The target is a STAS domain-containing protein from Streptomyces.

Target sequence: MWSHAVTGTRLVITLHEDPGIARRAQLAQDISALVRSHRPESVLVVLEDAAESSAALSAVLRAQRDLGMPMTVRAASVAVRRMLEMNGNDDLIVQARTGAAEDSAFTTAV

Starting binder, a nanobody numbered sequentially along its chain: DVQLQASGGGSVQAGGSLRLSCVASQNISRIQSMGWYRQVPGSQRERVALIAGEDTGYAGSVEGRFTISRDNAKNSIYLQMNNLKPEDSAVYYCRAKLGQNYWGQGTQVTVSS

All structures and changes in binding described here are computed predictions, not measurements.

## Mutant 1

Q: The binder's G57, in the CDR2 loop, grazes target I93 and V94. If G57->D were adopted, would it be worth keeping?

A: Not especially; predicted binding barely changes. D57 forms a salt bridge with target R81 and rests against I93, but binder R47 and R95 lose backbone hydrogen bonds to target N89 and D90, respectively. Gain and loss may cancel. The starting design remains the current lead.

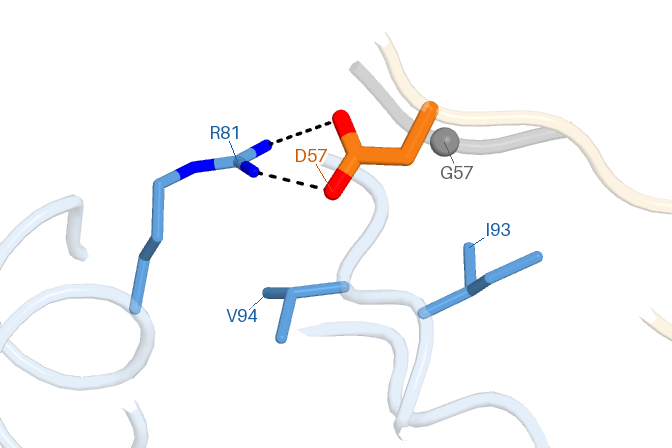
G57->D beside target R81, I93 and V94, with the old side chain gray, the new one orange and target residues blue. Each close-up shows one of several predicted models, with close polar atoms joined by dashes; a bond that most other predictions lack is treated as absent in the text.

## Mutant 2

Q: Binder I31, in CDR1, has no lasting contact with the target. Does I31->L weaken or strengthen the association?

A: It is predicted to do neither, and is not kept. L31 also stays off the target, which probably explains the indifference, although some contacts of binder R47 and R95 change.

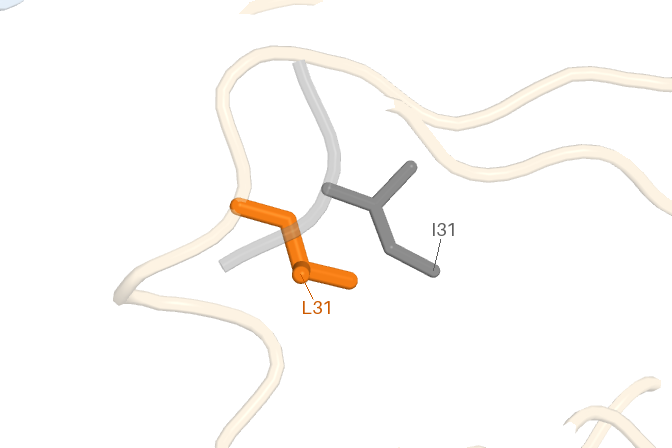
I31->L, with no target residue close enough to draw.

## Mutant 3

Q: In CDR2, binder D55 pairs with target R10, hydrogen-bonds to T72 and lies against T72 and I93, while binder T56 makes a backbone hydrogen bond to target Q95. In CDR3, R95 engages target D90 and D91. If the binder carried D55->Y, T56->L and R95->K, would binding get stronger?

A: No, it is predicted to weaken greatly. The complex cannot be modelled reliably, so new contacts are unknown. Losing D55's charge may contribute, but the substitutions cannot be separated here.

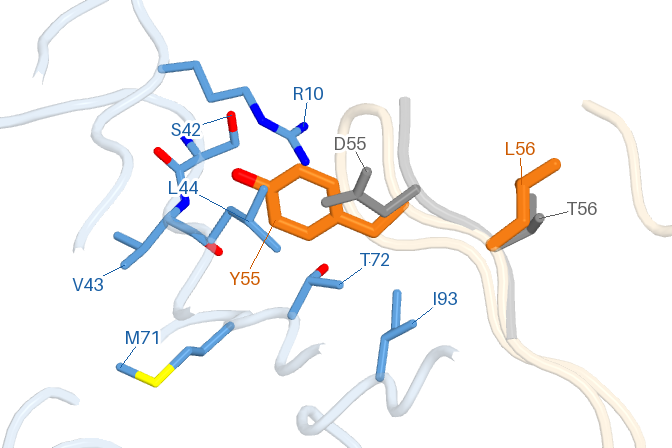
D55->Y and T56->L overlaid on the lead's pose, near target R10, T72 and I93.

## Mutant 4

Q: Binder K97, in CDR3, lies against target D91 and forms a salt bridge with it. Would K97->Y be worth adopting?

A: No, predicted binding declines sharply, and no trustworthy pose emerges. Tyrosine cannot supply lysine's positive charge, which this acidic target loop probably favors.

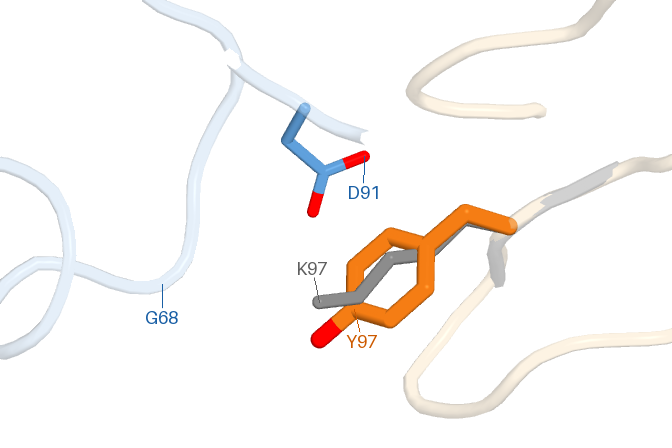
K97->Y overlaid on the lead's pose, near target G68 and D91.

## Mutant 5

Q: Binder L50, in CDR2, rests on target I93, D55 pairs with target R10, and N101, in CDR3, brushes target D90. Do L50->D, D55->L and N101->S together weaken or strengthen the association?

A: They weaken it greatly in the prediction, leaving the binder's placement uncertain. A charge beside hydrophobic I93 and a hydrocarbon beside charged R10 both look mismatched, though neither is tested alone.

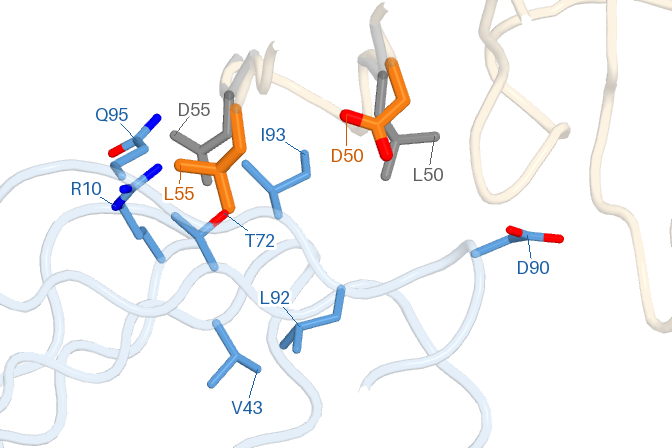
D55->L and L50->D overlaid on the lead's pose, near target R10, T72, D90 and I93.

## Mutant 6

Q: Binder L50, D55 and R95 meet target I93, R10 and the D90/D91 pair, respectively. With L50->K, D55->S and R95->K, would binding get stronger?

A: No, it is expected to become much weaker, with no dependable pose. Serine is too short and uncharged to replace D55's salt bridge, and lysine suits I93 less than leucine does, but the blame cannot be apportioned.

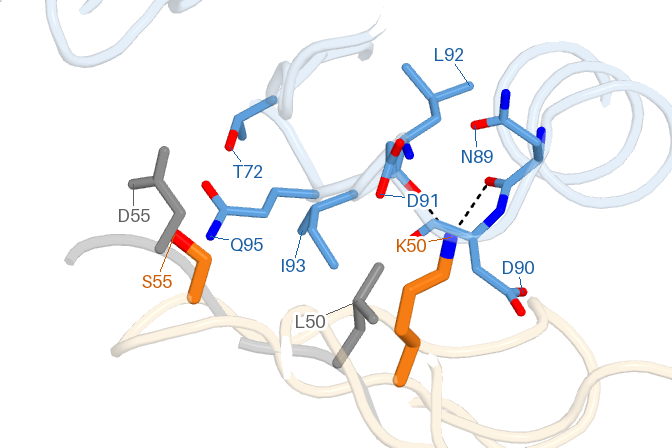
L50->K and D55->S near target T72, D90, D91 and I93.

## Mutant 7

Q: Binder T56 hydrogen-bonds through its backbone to Q95, in a target strand. Would T56->S be worth keeping?

A: Not especially; computed binding hardly moves, and the starting design still leads. S56 makes the same bond. Because the backbone supplies it, threonine's extra methyl group appears dispensable.

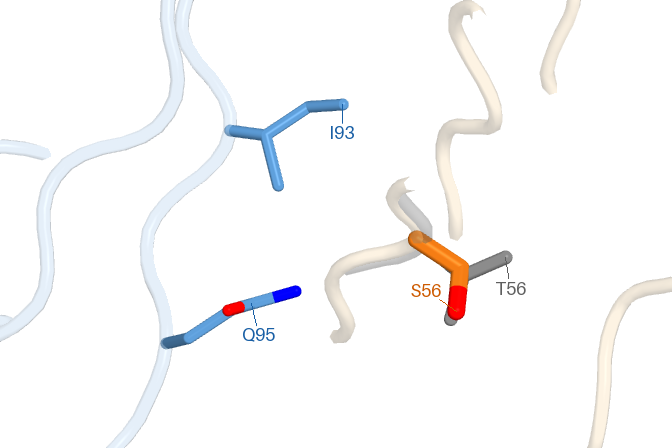
T56->S beside target I93 and Q95.

## Mutant 8

Q: In CDR1, binder Q32 rests on target P70, and S33 skims P70, D90 and D91. E54, in CDR2, makes no persistent contact. Do Q32->E, S33->T and E54->D weaken or strengthen the association?

A: They strengthen it in the prediction, and this mutant becomes the current lead. T33 hydrogen-bonds to target D91, and binder R47 gains a salt bridge with target D90. E32 only grazes P70, and D54 stays clear. A firmer hold on the acidic loop is a plausible cause, but no single substitution can take the credit.

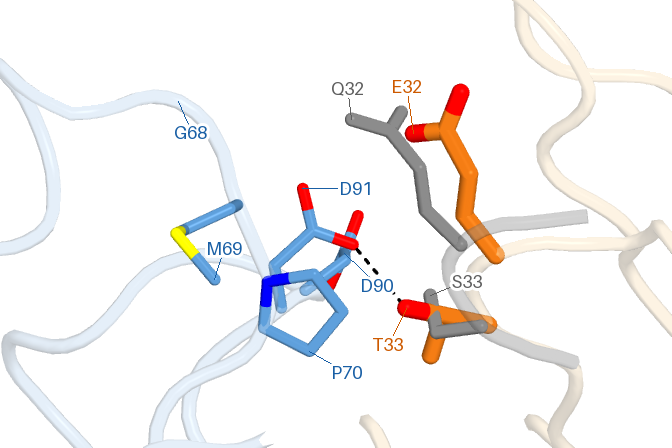
S33->T and Q32->E near target P70, D90 and D91.

## Mutant 9

Q: Binder G57 still lightly contacts target I93 and V94. If the current lead carried G57->N, would binding get stronger?

A: No, predicted binding falls steeply, and the pose is unreliable. The similarly sized aspartate was tolerated in the starting design, so bulk alone is a poor explanation. Its salt bridge with target R81 may have offset a cost that neutral asparagine cannot, though the backgrounds also differ.

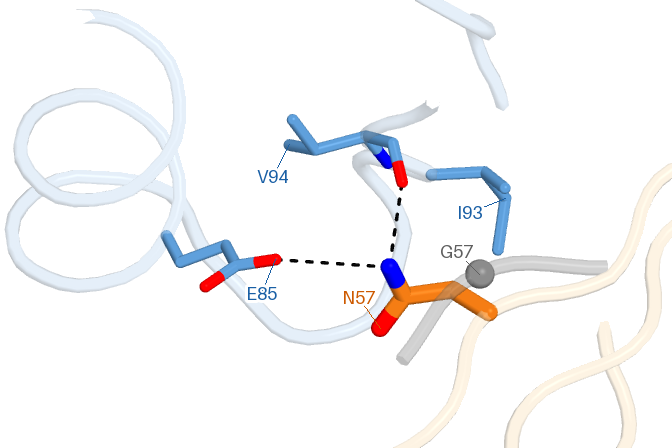
G57->N near target E85, I93 and V94.

## Mutant 10

Q: In the current lead, binder K97 retains its salt bridge with target D91. Would K97->Y be worth adopting in this setting?

A: No, predicted binding again drops sharply, without a credible pose. T33's hydrogen bond to D91 apparently cannot compensate for replacing the lysine.

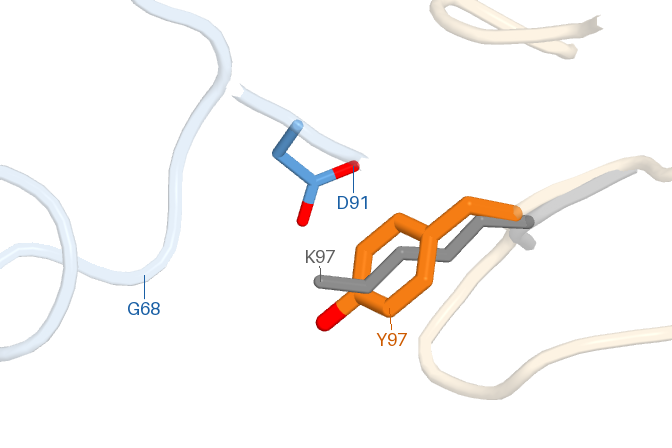
K97->Y overlaid on the lead's pose, beside target G68 and D91.

## Mutant 11

Q: Binder R95 lies against target D90, hydrogen-bonds to its backbone and pairs with D91. Does R95->K alone weaken or strengthen the association?

A: It weakens the modelled association. K95 touches and pairs with D90 but gives up the backbone bond and the bridge to D91. Binder R47 trades its D90 salt bridge for a hydrogen bond to target L92's backbone, and binder E32 approaches the like-charged D91. Charge alone seems insufficient: arginine's broad tip can reach more partners at once.

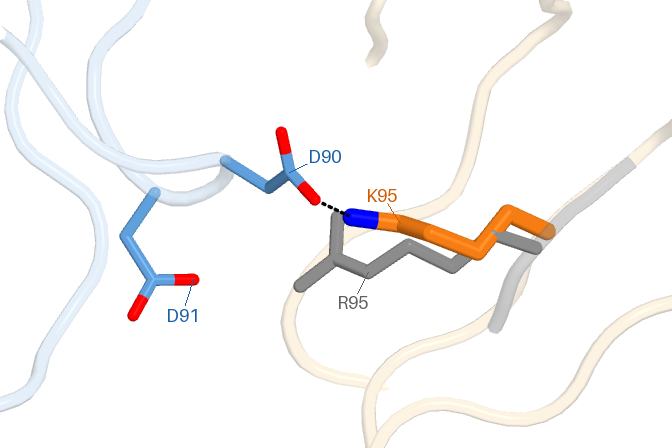
R95->K beside target D90 and D91.

## Mutant 12

Q: Binder T33 hydrogen-bonds to target D91, L50 contacts D90 and I93, and A52, in CDR2, sits against P70. With T33->I, L50->I and A52->I, would binding get stronger?

A: No, it is predicted to weaken greatly, and the placement is doubtful. Isoleucine lacks T33's hydroxyl and may crowd positions 50 and 52, but these possibilities are not separated.

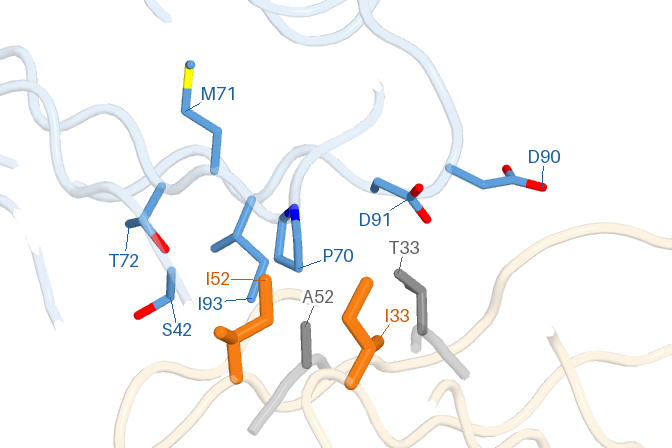
A52->I and T33->I near target P70, D90, D91 and I93.

## Mutant 13

Q: Binder D55 pairs with target R10, hydrogen-bonds to T72 and touches I93. Would D55->Y on its own be worth keeping?

A: No, computed binding declines steeply. Y55 leans on target R10 and S42 without the salt bridge or hydrogen bond, and the binder shifts. Binder T33 loses its bond to target D91, Y37 switches from D90's side chain to its backbone, and R47 touches N89 and D90 but loses its salt bridge. The small acid probably helps position the whole binder.

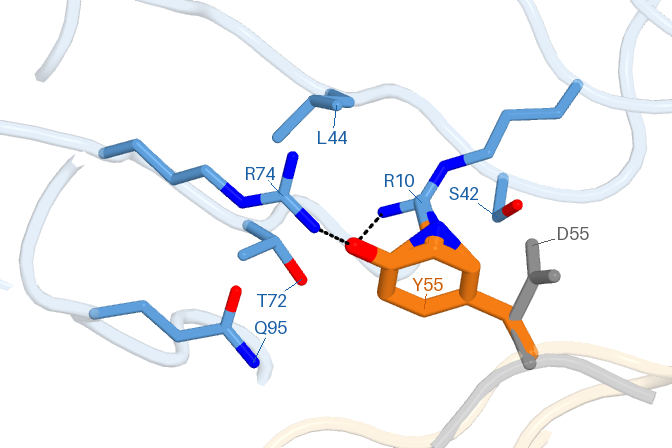
D55->Y with the earlier binder overlaid on the new pose, near target R10, S42 and T72.

## Mutant 14

Q: Binder K97 reaches target D91 with a long, charged side chain. Does K97->S weaken or strengthen the association?

A: It weakens it in the prediction, though less than tyrosine does. S97 scarcely reaches D91, and binder A52 loses contact with target P70. Both replacements remove the charge, suggesting that the salt bridge matters; tyrosine's bulk may add a further cost.

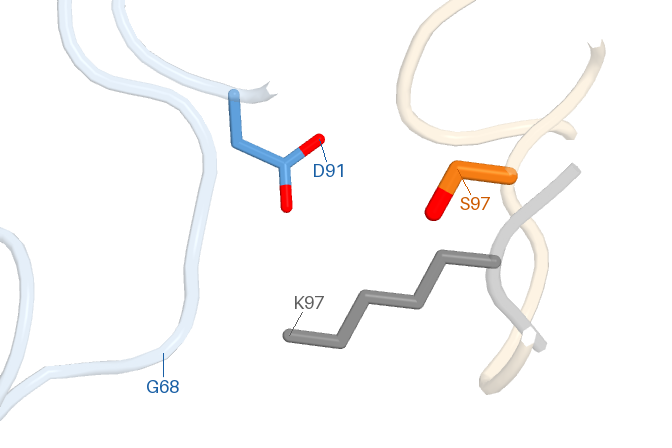
K97->S near target G68 and D91.

## Mutant 15

Q: Binder Y58, in CDR2, makes only glancing contact with target E85 and V94. If the binder carried Y58->A, would binding get stronger?

A: Yes, it is predicted to get much stronger, and this mutant becomes the current lead. A58 merely brushes E85. Elsewhere, binder E63 gains a salt bridge with target R81, and R47 settles against D90 while releasing N89's backbone; binder D55 loses contact with target I93. Removing the ring may let the neighboring framework approach the target's helix.

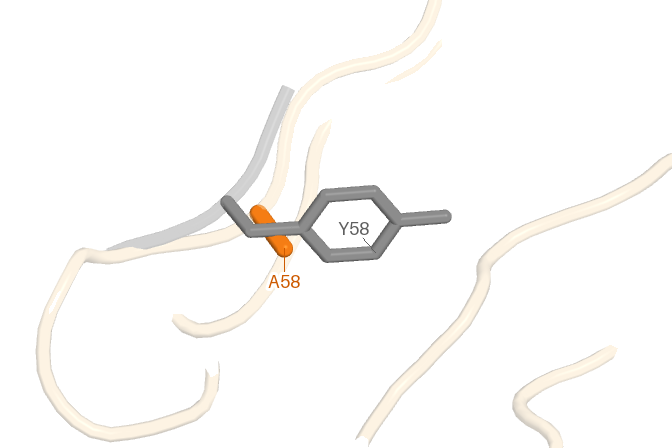
Y58->A, with no target residue near enough to draw.

## Mutant 16

Q: Binder R95 now rests against target D90 and hydrogen-bonds to its backbone. Would R95->D be worth adopting?

A: No, predicted binding declines sharply, and no convincing pose is found. Aspartate cannot donate that hydrogen bond and is probably repelled by target D90 and D91, consistent with its doing more harm than lysine.

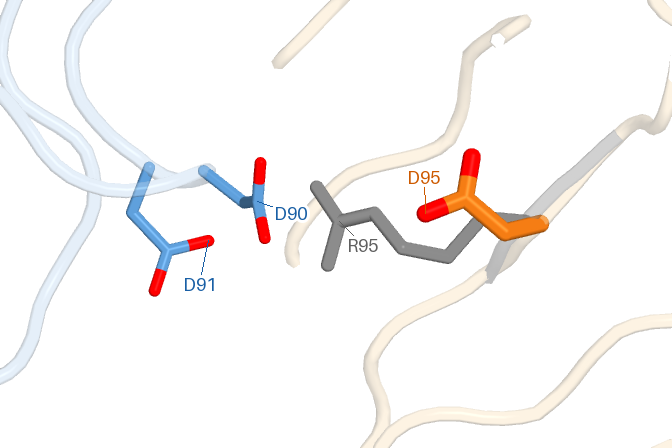
R95->D overlaid on the lead's pose, near target D90 and D91.

## Mutant 17

Q: Binder T33 bonds to target D91, L50 contacts D90 and I93, and R95 holds D90's backbone. Do T33->V, L50->F and R95->Y weaken or strengthen the association?

A: They weaken it greatly in the prediction, leaving the pose unresolved. Together they remove a hydroxyl and a positive charge beside the acidic loop while adding rings. Any of these could contribute.

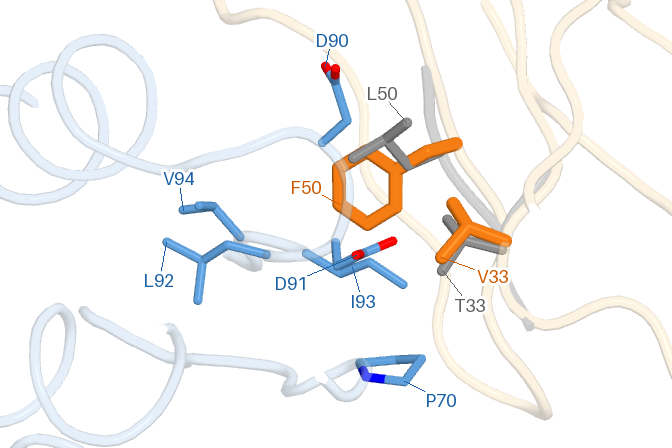
T33->V and L50->F overlaid on the lead's pose, near target D90, D91 and I93.

## What the predictions favor

The best design is mutant 15, which carries Q32->E, S33->T, E54->D and Y58->A. It is predicted to bind far better than the starting design, with a confidently modelled interface.

Final sequence: DVQLQASGGGSVQAGGSLRLSCVASQNISRIETMGWYRQVPGSQRERVALIAGDDTGAAGSVEGRFTISRDNAKNSIYLQMNNLKPEDSAVYYCRAKLGQNYWGQGTQVTVSS

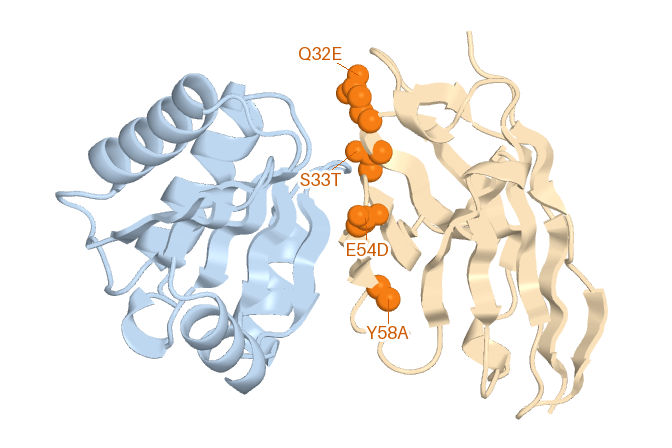
The final complex, with the target pale blue, the binder pale orange and side chains that differ from the start as orange spheres.

Around the target's acidic D90 and D91, the predictions favor positive charges and hydrogen-bond donors. Single substitutions support arginine at binder position 95 and lysine at 97, while binder T33, Y37 and R47 add modelled hydrogen bonds.

Target R10 and T72 favor a small acid, binder D55. Binder L50 and A52 supply compact hydrophobic contacts with target I93 and P70, although neither is varied alone. Position 56 bonds to target Q95 through its backbone and accepts threonine or serine.

Toward the target's helix, the models favor alanine over tyrosine at binder position 58. In the final complex, binder E63 pairs with target R81 and R82, G60 makes a backbone hydrogen bond to E85, and R47 bonds to the backbones of E85 and G88.

The predictions argue against an acid or even lysine at binder position 95, losing the charge at 55 or 97, and asparagine at 57. They favor preserving the charge pairs while trimming bulk that makes little contact.